# Reading a minibinder's interface with a cyanobacterial DNA ligase family protein

A methionine sits in a loop of the target, flanked by two glycines and close to a group of acidic side chains. It offers a binder a hydrophobic foothold amid backbone and negative charge, with the face of a sheet alongside. The target is an ATP-dependent DNA ligase family profile domain-containing protein from Gloeobacterales cyanobacterium ES-bin-141.

Target sequence, possibly a single domain: MMTSRFFLRPEKVCNALLGESVLLCAEWKYDGMGYSCTTADYCIDAISSGGLANTLTLYAESEFRDIVQEVKLVLMVNNKATRKVAIDKFRDTILTLFREIDIAVPTGLIYALYEENPTRFEQDYGTVELQLDRTRTDTWCVVILPAL

Starting minibinder, 65 residues: HISAHNYFMLRRAKRKLERVLERFPGNKQAQKALGLVKAGLKYEMSAETIEAIIEFAIKVIQENA

The predicted pose of the binder on its target:
């Protein structure tokens, strides 16, 4: 099947990680620019006094209420001292997300993550892109653009 | 520091304001909103300031839909 059925079920996508007990559910709703959901930022490590936590967030968006056009799993590396733990958790969460929305993980995606090599993968279900934005805080995104 | 939600709202607003300016290059409100959104993505700002930028950007986007 070229497109996962979950991309036609936005609330399923928004709650794909609920079973992990680490990411809270998110409501799919109009946000002023279209439809989207964003989970609360999940703190990967316990915050020490005076330190910031590395965070994980699931986000999805669309122009339409009943179709998902874009899914992002986001790691914000706010604390470089625990970067390795954060990257490992990001990897595990990527694997869980792809399993829960029934799409295959692109060959080389996890390798690209550990090589810190942003790259793009064309799959039968759509496009997967690993992005790194270093403008402020290092922000890693796995972006899924379904072939709808 | 910026929440993931605000980060994504700024990036979405940036794309939409760029489309408004493709259609209406002289739209001063859209020019101002895009400048503020770009600043929010580049510089540290309070959550309140970023949220105000997002609200202004949304208003401009909706008025030019």
């Amino acid at each position: 099947m070229m497109t996962s059925r979950f991309f036609l079920r936005p609330e399923k996508v928004c709650n794909a990680l609920l079973g992990e007990s680490v990411l809270l559910c998110a409501e799919w709703k109009y946000d002023g620019m279209g439809y989207s959901c964003t989970t609360a930022d999940y703190c990967i490590d316990a915050i020490s006094s005076g330190g910031l936590a590395n965070t994980l967030t699931l986000y999805a968006e669309s122009e339409f209420r009943d179709i998902v056009q874009e899914v992002k799993l986001v790691l914000m590396v706010n604390n470089k001292a625990t970067r390795k733990v954060a990257i490992d958790k990001f990897r595990d969460t990527i694997l869980t997300l792809f399993r829960e929305i029934d799409i295959a993980v692109p060959t080389g995606l996890i390798y690209a993550l550990y090589e810190e090599n942003p790259t793009r993968f064309e799959q039968d279900y759509g496009t997967v892109e690993l992005q790194l934005d270093r403008t402020r805080t290092d922000t890693w995104c796995v972006v899924i653009l379904p072939a709808l | 520091h910026i929440s993931a939600h605000n980060y994504f709202m700024l990036r979405r607003a940036k794309r939409k304001l760029e489309r408004v300016l493709e259609r209406f290059p002289g739209n001063k409100q859209a020019q101002k909103a895009l400048g503020l959104v770009k600043a929010g993505l580049k510089y540290e700002m309070s959550a309140e300031t970023i949220e105000a930028i997002i609200e202004f950007a949304i208003k401009v986007i909706q008025e030019n839909a």

The structures and the changes in binding were all computed, and none was measured.

In the starting model, the binder's first helix ran across the target's strands to the loop bearing M33. Its third helix met the same loop, and its second reached target R136. Each variant was made from the current lead, initially this design. Mutated positions always belong to the binder.

## R to K at position 12, A to P at 13, R to T at 15

Binder R12 formed salt bridges with target D31, E61 and E63 and hydrogen-bonded to the backbone of Y35 and S62. Binder A13 rested on target M33, and R15 paired with target E61.

On this prediction, the three mutations would make binding far weaker, and they were dropped. The binder could not be placed reliably. I suspect the proline, which interrupts a helix's hydrogen bonding, but its effect was not isolated.

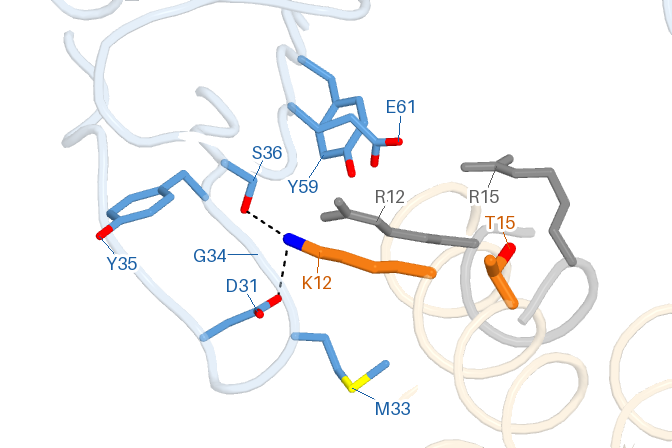
R to K at position 12 and R to T at 15 near target D31, M33 and E61, with old side chains gray, new ones orange and target residues blue. Throughout, dashed lines are the polar contacts of just the one model drawn; the text goes by what most predictions agree on, which may be fewer bonds.

## E to S at position 44, I to P at 50

Binder E44, in a loop, and I50, in the third helix, only grazed target R136. The variant was predicted to bind more tightly and became the current lead. Neither serine nor proline kept a steady hold on the target, so the contacts did not explain the gain.

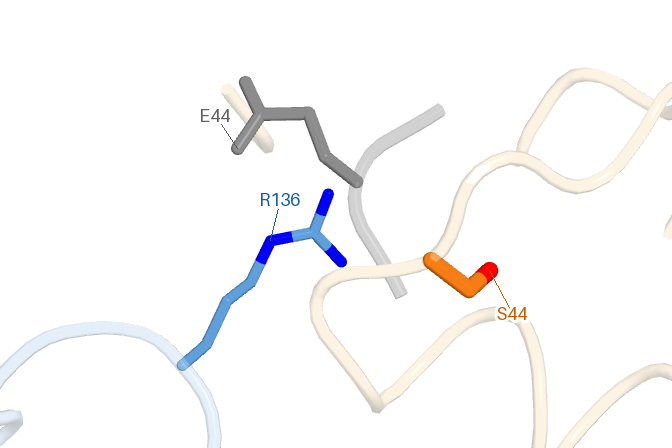
E to S at position 44, with target R136.

## H to F at position 1, R to Y at 12

Binder H1 lay against target L52, while R12 sat among the target's acids. With both replaced, the binder ended up far worse in predicted binding, and the lead stood. No dependable pose emerged. Tyrosine cannot form arginine's salt bridges, which seemed the likelier problem.

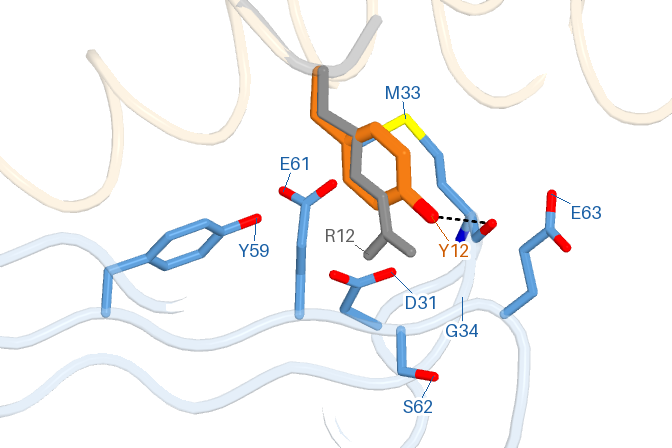
R to Y at position 12, with target D31, E61 and E63.

## A to R at position 4, R to T at 12

Binder A4 touched target T57, and R12 lay against target M33 and G34 besides making its polar contacts. In modelled binding, these mutations left the binder far inferior to the current lead.

The new R4 gained a salt bridge to target D41, and T12 hydrogen-bonded to target Y59 and E61. However, position 12 lost its salt bridges, and binder H5 let go of target T38. The new contacts apparently could not repay those losses.

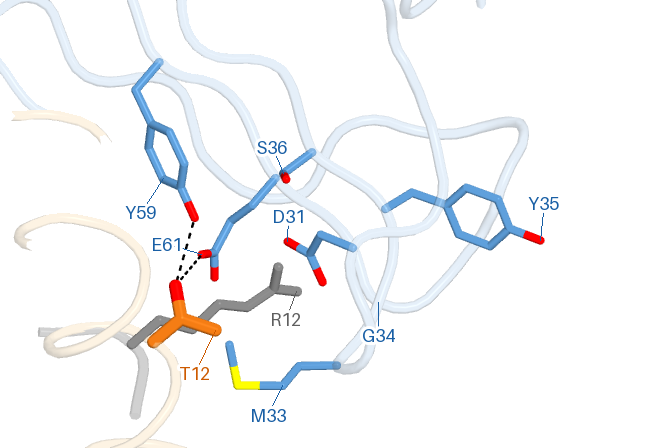
R to T at position 12, with target M33, Y59 and E61.

## S to M at position 3, Y to Q at 43

Both were binder loop residues: S3 brushed target D41 and M76, and Y43 brushed target R136. After mutation, the complex was predicted to form about as readily, and the lead was retained.

Binder Q43 settled against target R136, but binder K16 lost its hydrogen bond to the backbone of target M33. Small gains and losses may have cancelled.

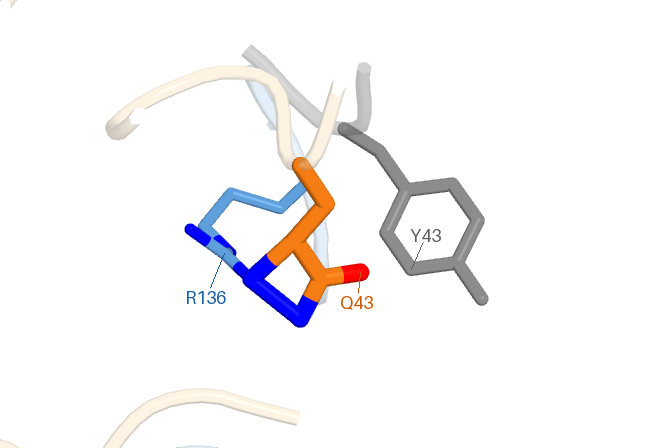
Y to Q at position 43, with target R136.

## R to K at positions 12 and 19

Binder R12 engaged the acidic cluster, whereas R19, farther along the helix, had no lasting partner. On this prediction, two lysines would make binding little different, and they were not adopted.

K12 kept the salt bridge to target D31 and the packing against M33 and E61, but gave up the other salt bridges and the backbone hydrogen bonds. A long, positive side chain appeared to supply most of what this position needed.

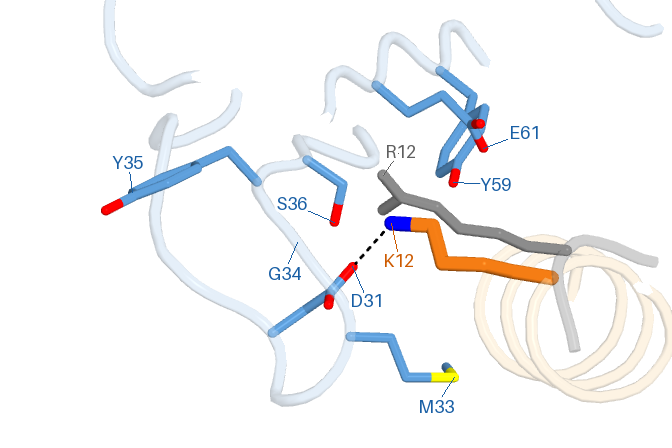
R to K at position 12, with target D31, M33 and E61.

## H to N at position 1, M to R at 9, R to K at 12

Binder H1 contacted target L52, M9 covered target D31 and M33, and R12 bridged the acids. This variant was expected to bind less tightly than the current lead and was set aside.

Binder N1 left target L52, and R9 only skimmed target M33. Since K12 made the same contacts as when it was tolerated, lost packing at position 9 or 1 was the more plausible cause.

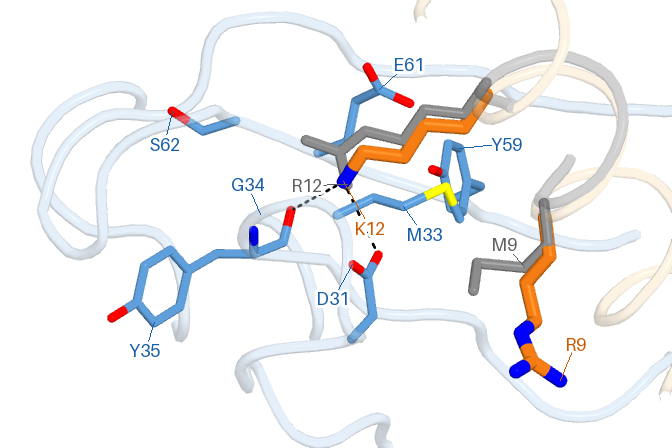
R to K at position 12 and M to R at 9, with target D31, M33 and E61.

## R to I at position 12, G to F at 40

Binder R12 paired with the target's acids, and G40, in the second helix, made a backbone hydrogen bond to target R136. The mutated binder ended up far worse in computed binding and was discarded.

It had no trustworthy pose. Isoleucine removed the charge and phenylalanine added bulk where there had been no side chain; either could have hurt.

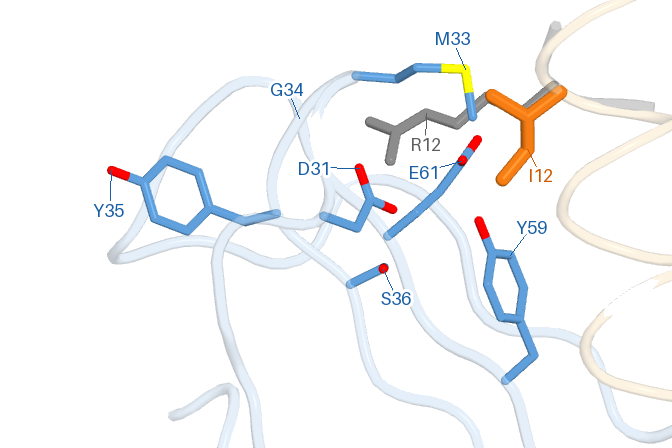
R to I at position 12, with target D31, M33 and E61.

## H to F at position 1, F to L at 8, S to E at 44

Binder H1 touched target L52, F8 lay across target Y59, K72 and V74, and S44 had no regular partner. For predicted binding, the mutations made the binder superior to the current lead, and all were carried forward, restoring the original E44.

Binder L8 kept target Y59 and V74 but left K72. F1 made only glancing contacts, E44 made no steady ones, and R12 lost its bridge to target E63. Leucine may have fitted the sheet better, though the contacts gave no clear explanation and no mutation could be credited alone.

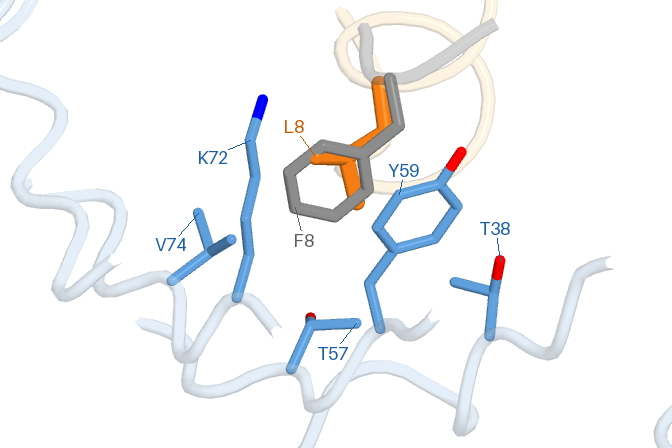
F to L at position 8, with target Y59, K72 and V74.

## A to V at position 4, R to Y at 12

Binder A4 now nestled against target T57 and M76, and R12 bridged target D31 and E61. Upon mutation, the complex was predicted to form far less readily, so the lead held. No reliable pose was found. As with the earlier tyrosine, lost charge was a likely cause, although valine may have contributed.

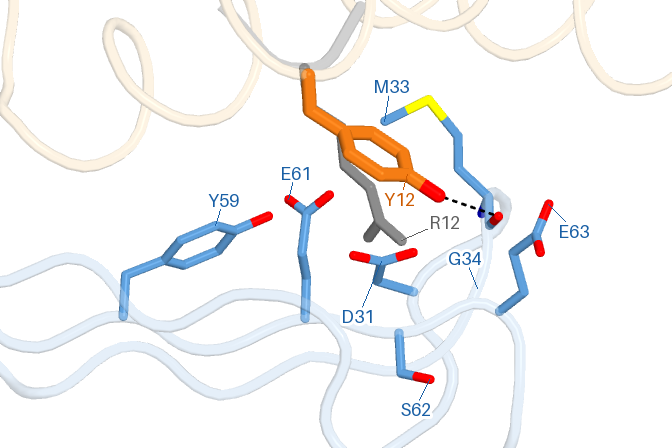
R to Y at position 12, with target D31, M33 and E61.

## R to T at position 11, R to V at 12, K to W at 42

Binder R11 hydrogen-bonded to target Q131 near the like charge of target K72. R12 held its two acids, and K42 leaned on target T135. On this prediction, the mutations would make binding much weaker, and none was kept.

The binder shifted, and its M9 came off target D31 and M33. V12 met target Y59, T11 had no stable contact, and W42 grazed target R136. Any relief of repulsion at position 11 was probably outweighed by losing the grip on the methionine loop.

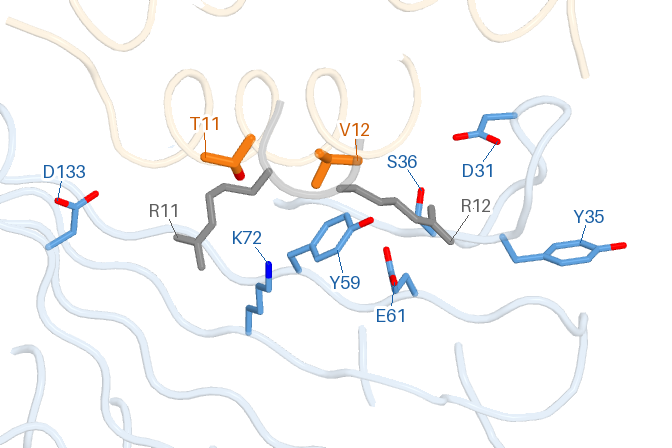
R to V at position 12 and R to T at 11, with target D31, Y59, E61 and K72.

## Y to F at position 43, I to D at 58

Binder Y43 rested on target R136, and I58, in the third helix, covered target G32 and M33. This pair left the binder much worse in modelled binding and was rejected.

F43 retained only a light touch. D58 still met target M33, but binder M9 lost target D31 and M33. Putting a carboxylate into a hydrophobic contact, near the target's own D31, plausibly unsettled the packing around that loop.

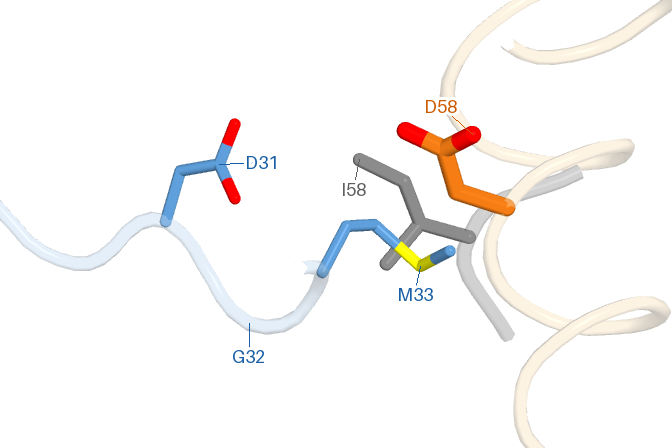
I to D at position 58, with target D31, G32 and M33.

## A to P at position 4, R to Q at 12

Binder A4 sat on target T57 and M76, while R12 paired with target D31 and E61. In computed affinity, the variant was far inferior to the current lead.

P4 preserved alanine's contacts and added target D41, though binder H5 lost its hydrogen bond to target T38. Q12 hydrogen-bonded to target D31 and Y59. As with threonine, neutral hydrogen bonds seemed a poor substitute for a charge.

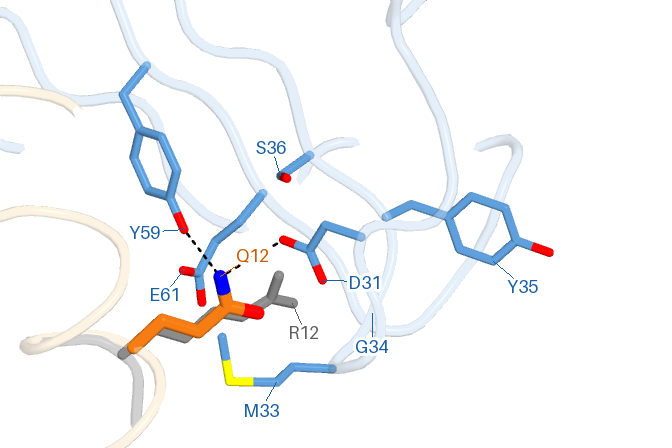
R to Q at position 12, with target D31, M33 and Y59.

## Y to S at position 7, L to G at 41, Y to F at 43

Binder Y7 lay against target M76 and T139 and hydrogen-bonded to D133. Binder L41 brushed target R136, which Y43 contacted more fully. With these mutations, the complex was expected to form far less readily, and the lead stayed.

S7 and F43 had no steady partners, and binder K42 left target T135, although the G41 backbone bonded to target R136. Losing the Y7 ring was probably costly, and glycine may also have loosened the second helix.

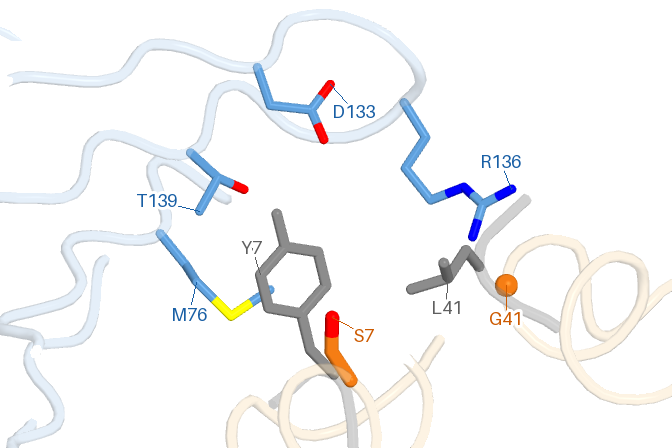
Y to S at position 7 and L to G at 41, with target M76, D133, R136 and T139.

## I to M at position 2, S to P at 3

In the loop before the binder's first helix, I2 rested on target R136 and S3 skimmed target D41 and M76. On this prediction, the pair would make binding stronger, and the variant became the current lead.

M2 kept the contact with target R136, while binder Y43 lost its own. P3 hardly met the target, but the neighbouring A4 gained a backbone hydrogen bond to target D41. Proline may have ordered the start of the helix, presenting a free amide to that acid, though the mutations were not tested separately.

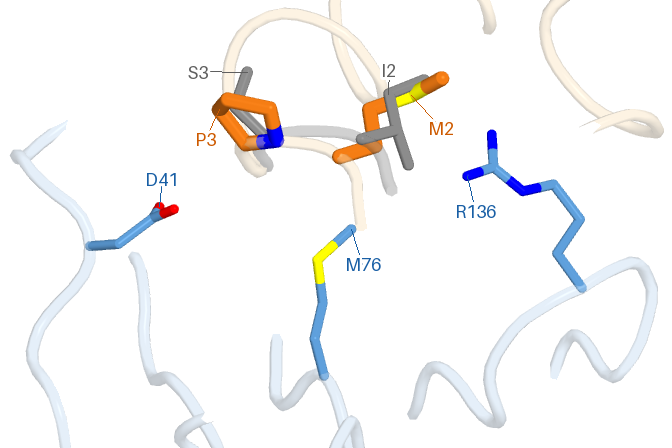
I to M at position 2 and S to P at 3, with target D41, M76 and R136.

## R to Y at position 12, L to Y at 41, I to F at 58

Binder R12 bridged the acids, L41 grazed target T135 and R136, and I58 covered target G32 and M33. The variant was predicted to bind far less tightly and went no further. Its pose was too uncertain to read. The result matched the other Y12 variants, so it said little about the other two rings.

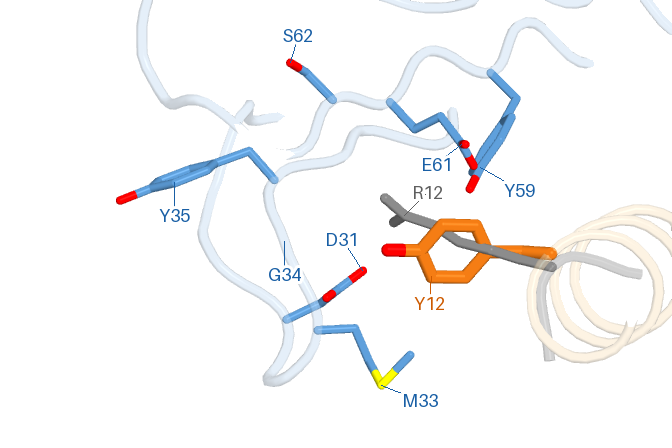
R to Y at position 12, with target D31, Y59 and E61.

## F to H at position 1, G to A at 40, A to G at 57

Binder F1 lightly touched target N78 and R136, the G40 backbone bonded to target R136, and A57 had no consistent contact. The binder ended up about where it had been in predicted binding, leaving the lead unchanged.

H1 remained peripheral, and neither A40 nor G57 held the target. Binder Y43 replaced M2 against target R136, suggesting that contacts there could be traded at little cost.

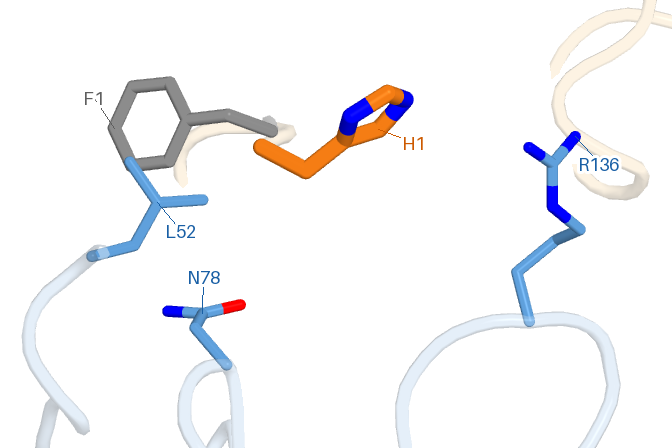
F to H at position 1, with target L52, N78 and R136.

## K to H at position 42, I to N at 61

Binder K42 lay against target T135, and I61, in the third helix, against target M33. In modelled binding, these mutations made the binder inferior to the current lead.

H42 preserved its contact, whereas N61 scarcely reached the methionine. Replacing a hydrophobic partner of target M33 with a polar amide was the likelier cause.

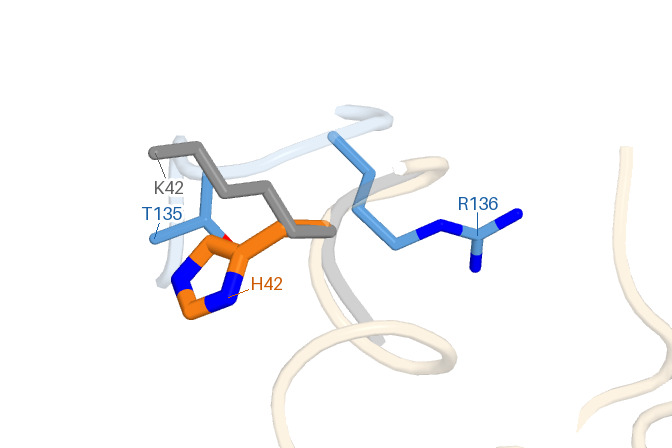
K to H at position 42, with target T135 and R136.

## R to F at position 12, K to R at 16

Binder R12 paired with target D31 and E61. K16 lay on target M33, bonded to its backbone and bridged to target E63. Upon mutation, the complex was predicted to form far less readily, and the variant was dropped.

R16 kept lysine's polar contacts but not its packing. F12 fitted against target D31, M33, G34 and E61 without salt bridges or hydrogen bonds. Filling the space apparently did not make up for the missing charge.

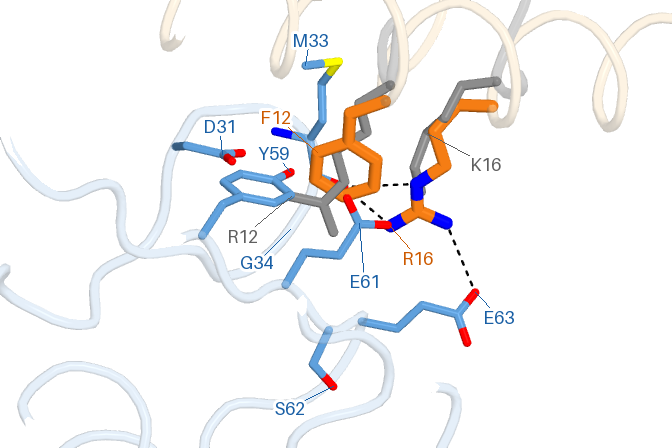
R to F at position 12 and K to R at 16, with target D31, M33, E61 and E63.

## The final design and what the predictions favored

The overall best was the lead that gained M2 and P3. It also carried H to F at position 1, F to L at position 8 and I to P at position 50, and was predicted to bind far better than the starting design.

Final sequence: FMPAHNYLMLRRAKRKLERVLERFPGNKQAQKALGLVKAGLKYEMSAETPEAIIEFAIKVIQENA

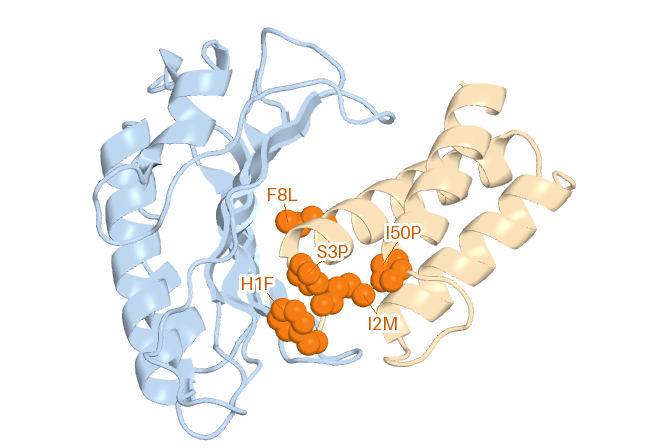
The whole final complex, with the target pale blue, the binder pale orange and side chains that differ from the start as orange spheres.

Most consistently, the predictions favored a long, positive side chain at binder position 12, facing target D31 and E61. Arginine served, and lysine could stand in. Every variant with a neutral residue there fared far worse, whether it was polar, aliphatic or aromatic, although each carried other mutations too.

Around target M33, they favored hydrophobic packing from binder M9, A13, I58 and I61, with R15 and K16 reaching the nearby acids. Across the target's sheet, the best model used binder A4, H5, the ring and hydroxyl of Y7, and a hydrophobic residue at position 8, where leucine sufficed. Binder M2 and P3 together were favored just ahead of the first helix, while contacts with target R136 looked more negotiable.

The predictions argued against removing the charge at position 12. More tentatively, since mutations came in groups, they argued against charged or polar residues at 9, 58 and 61, a small residue at 7, and proline in the middle of the first helix.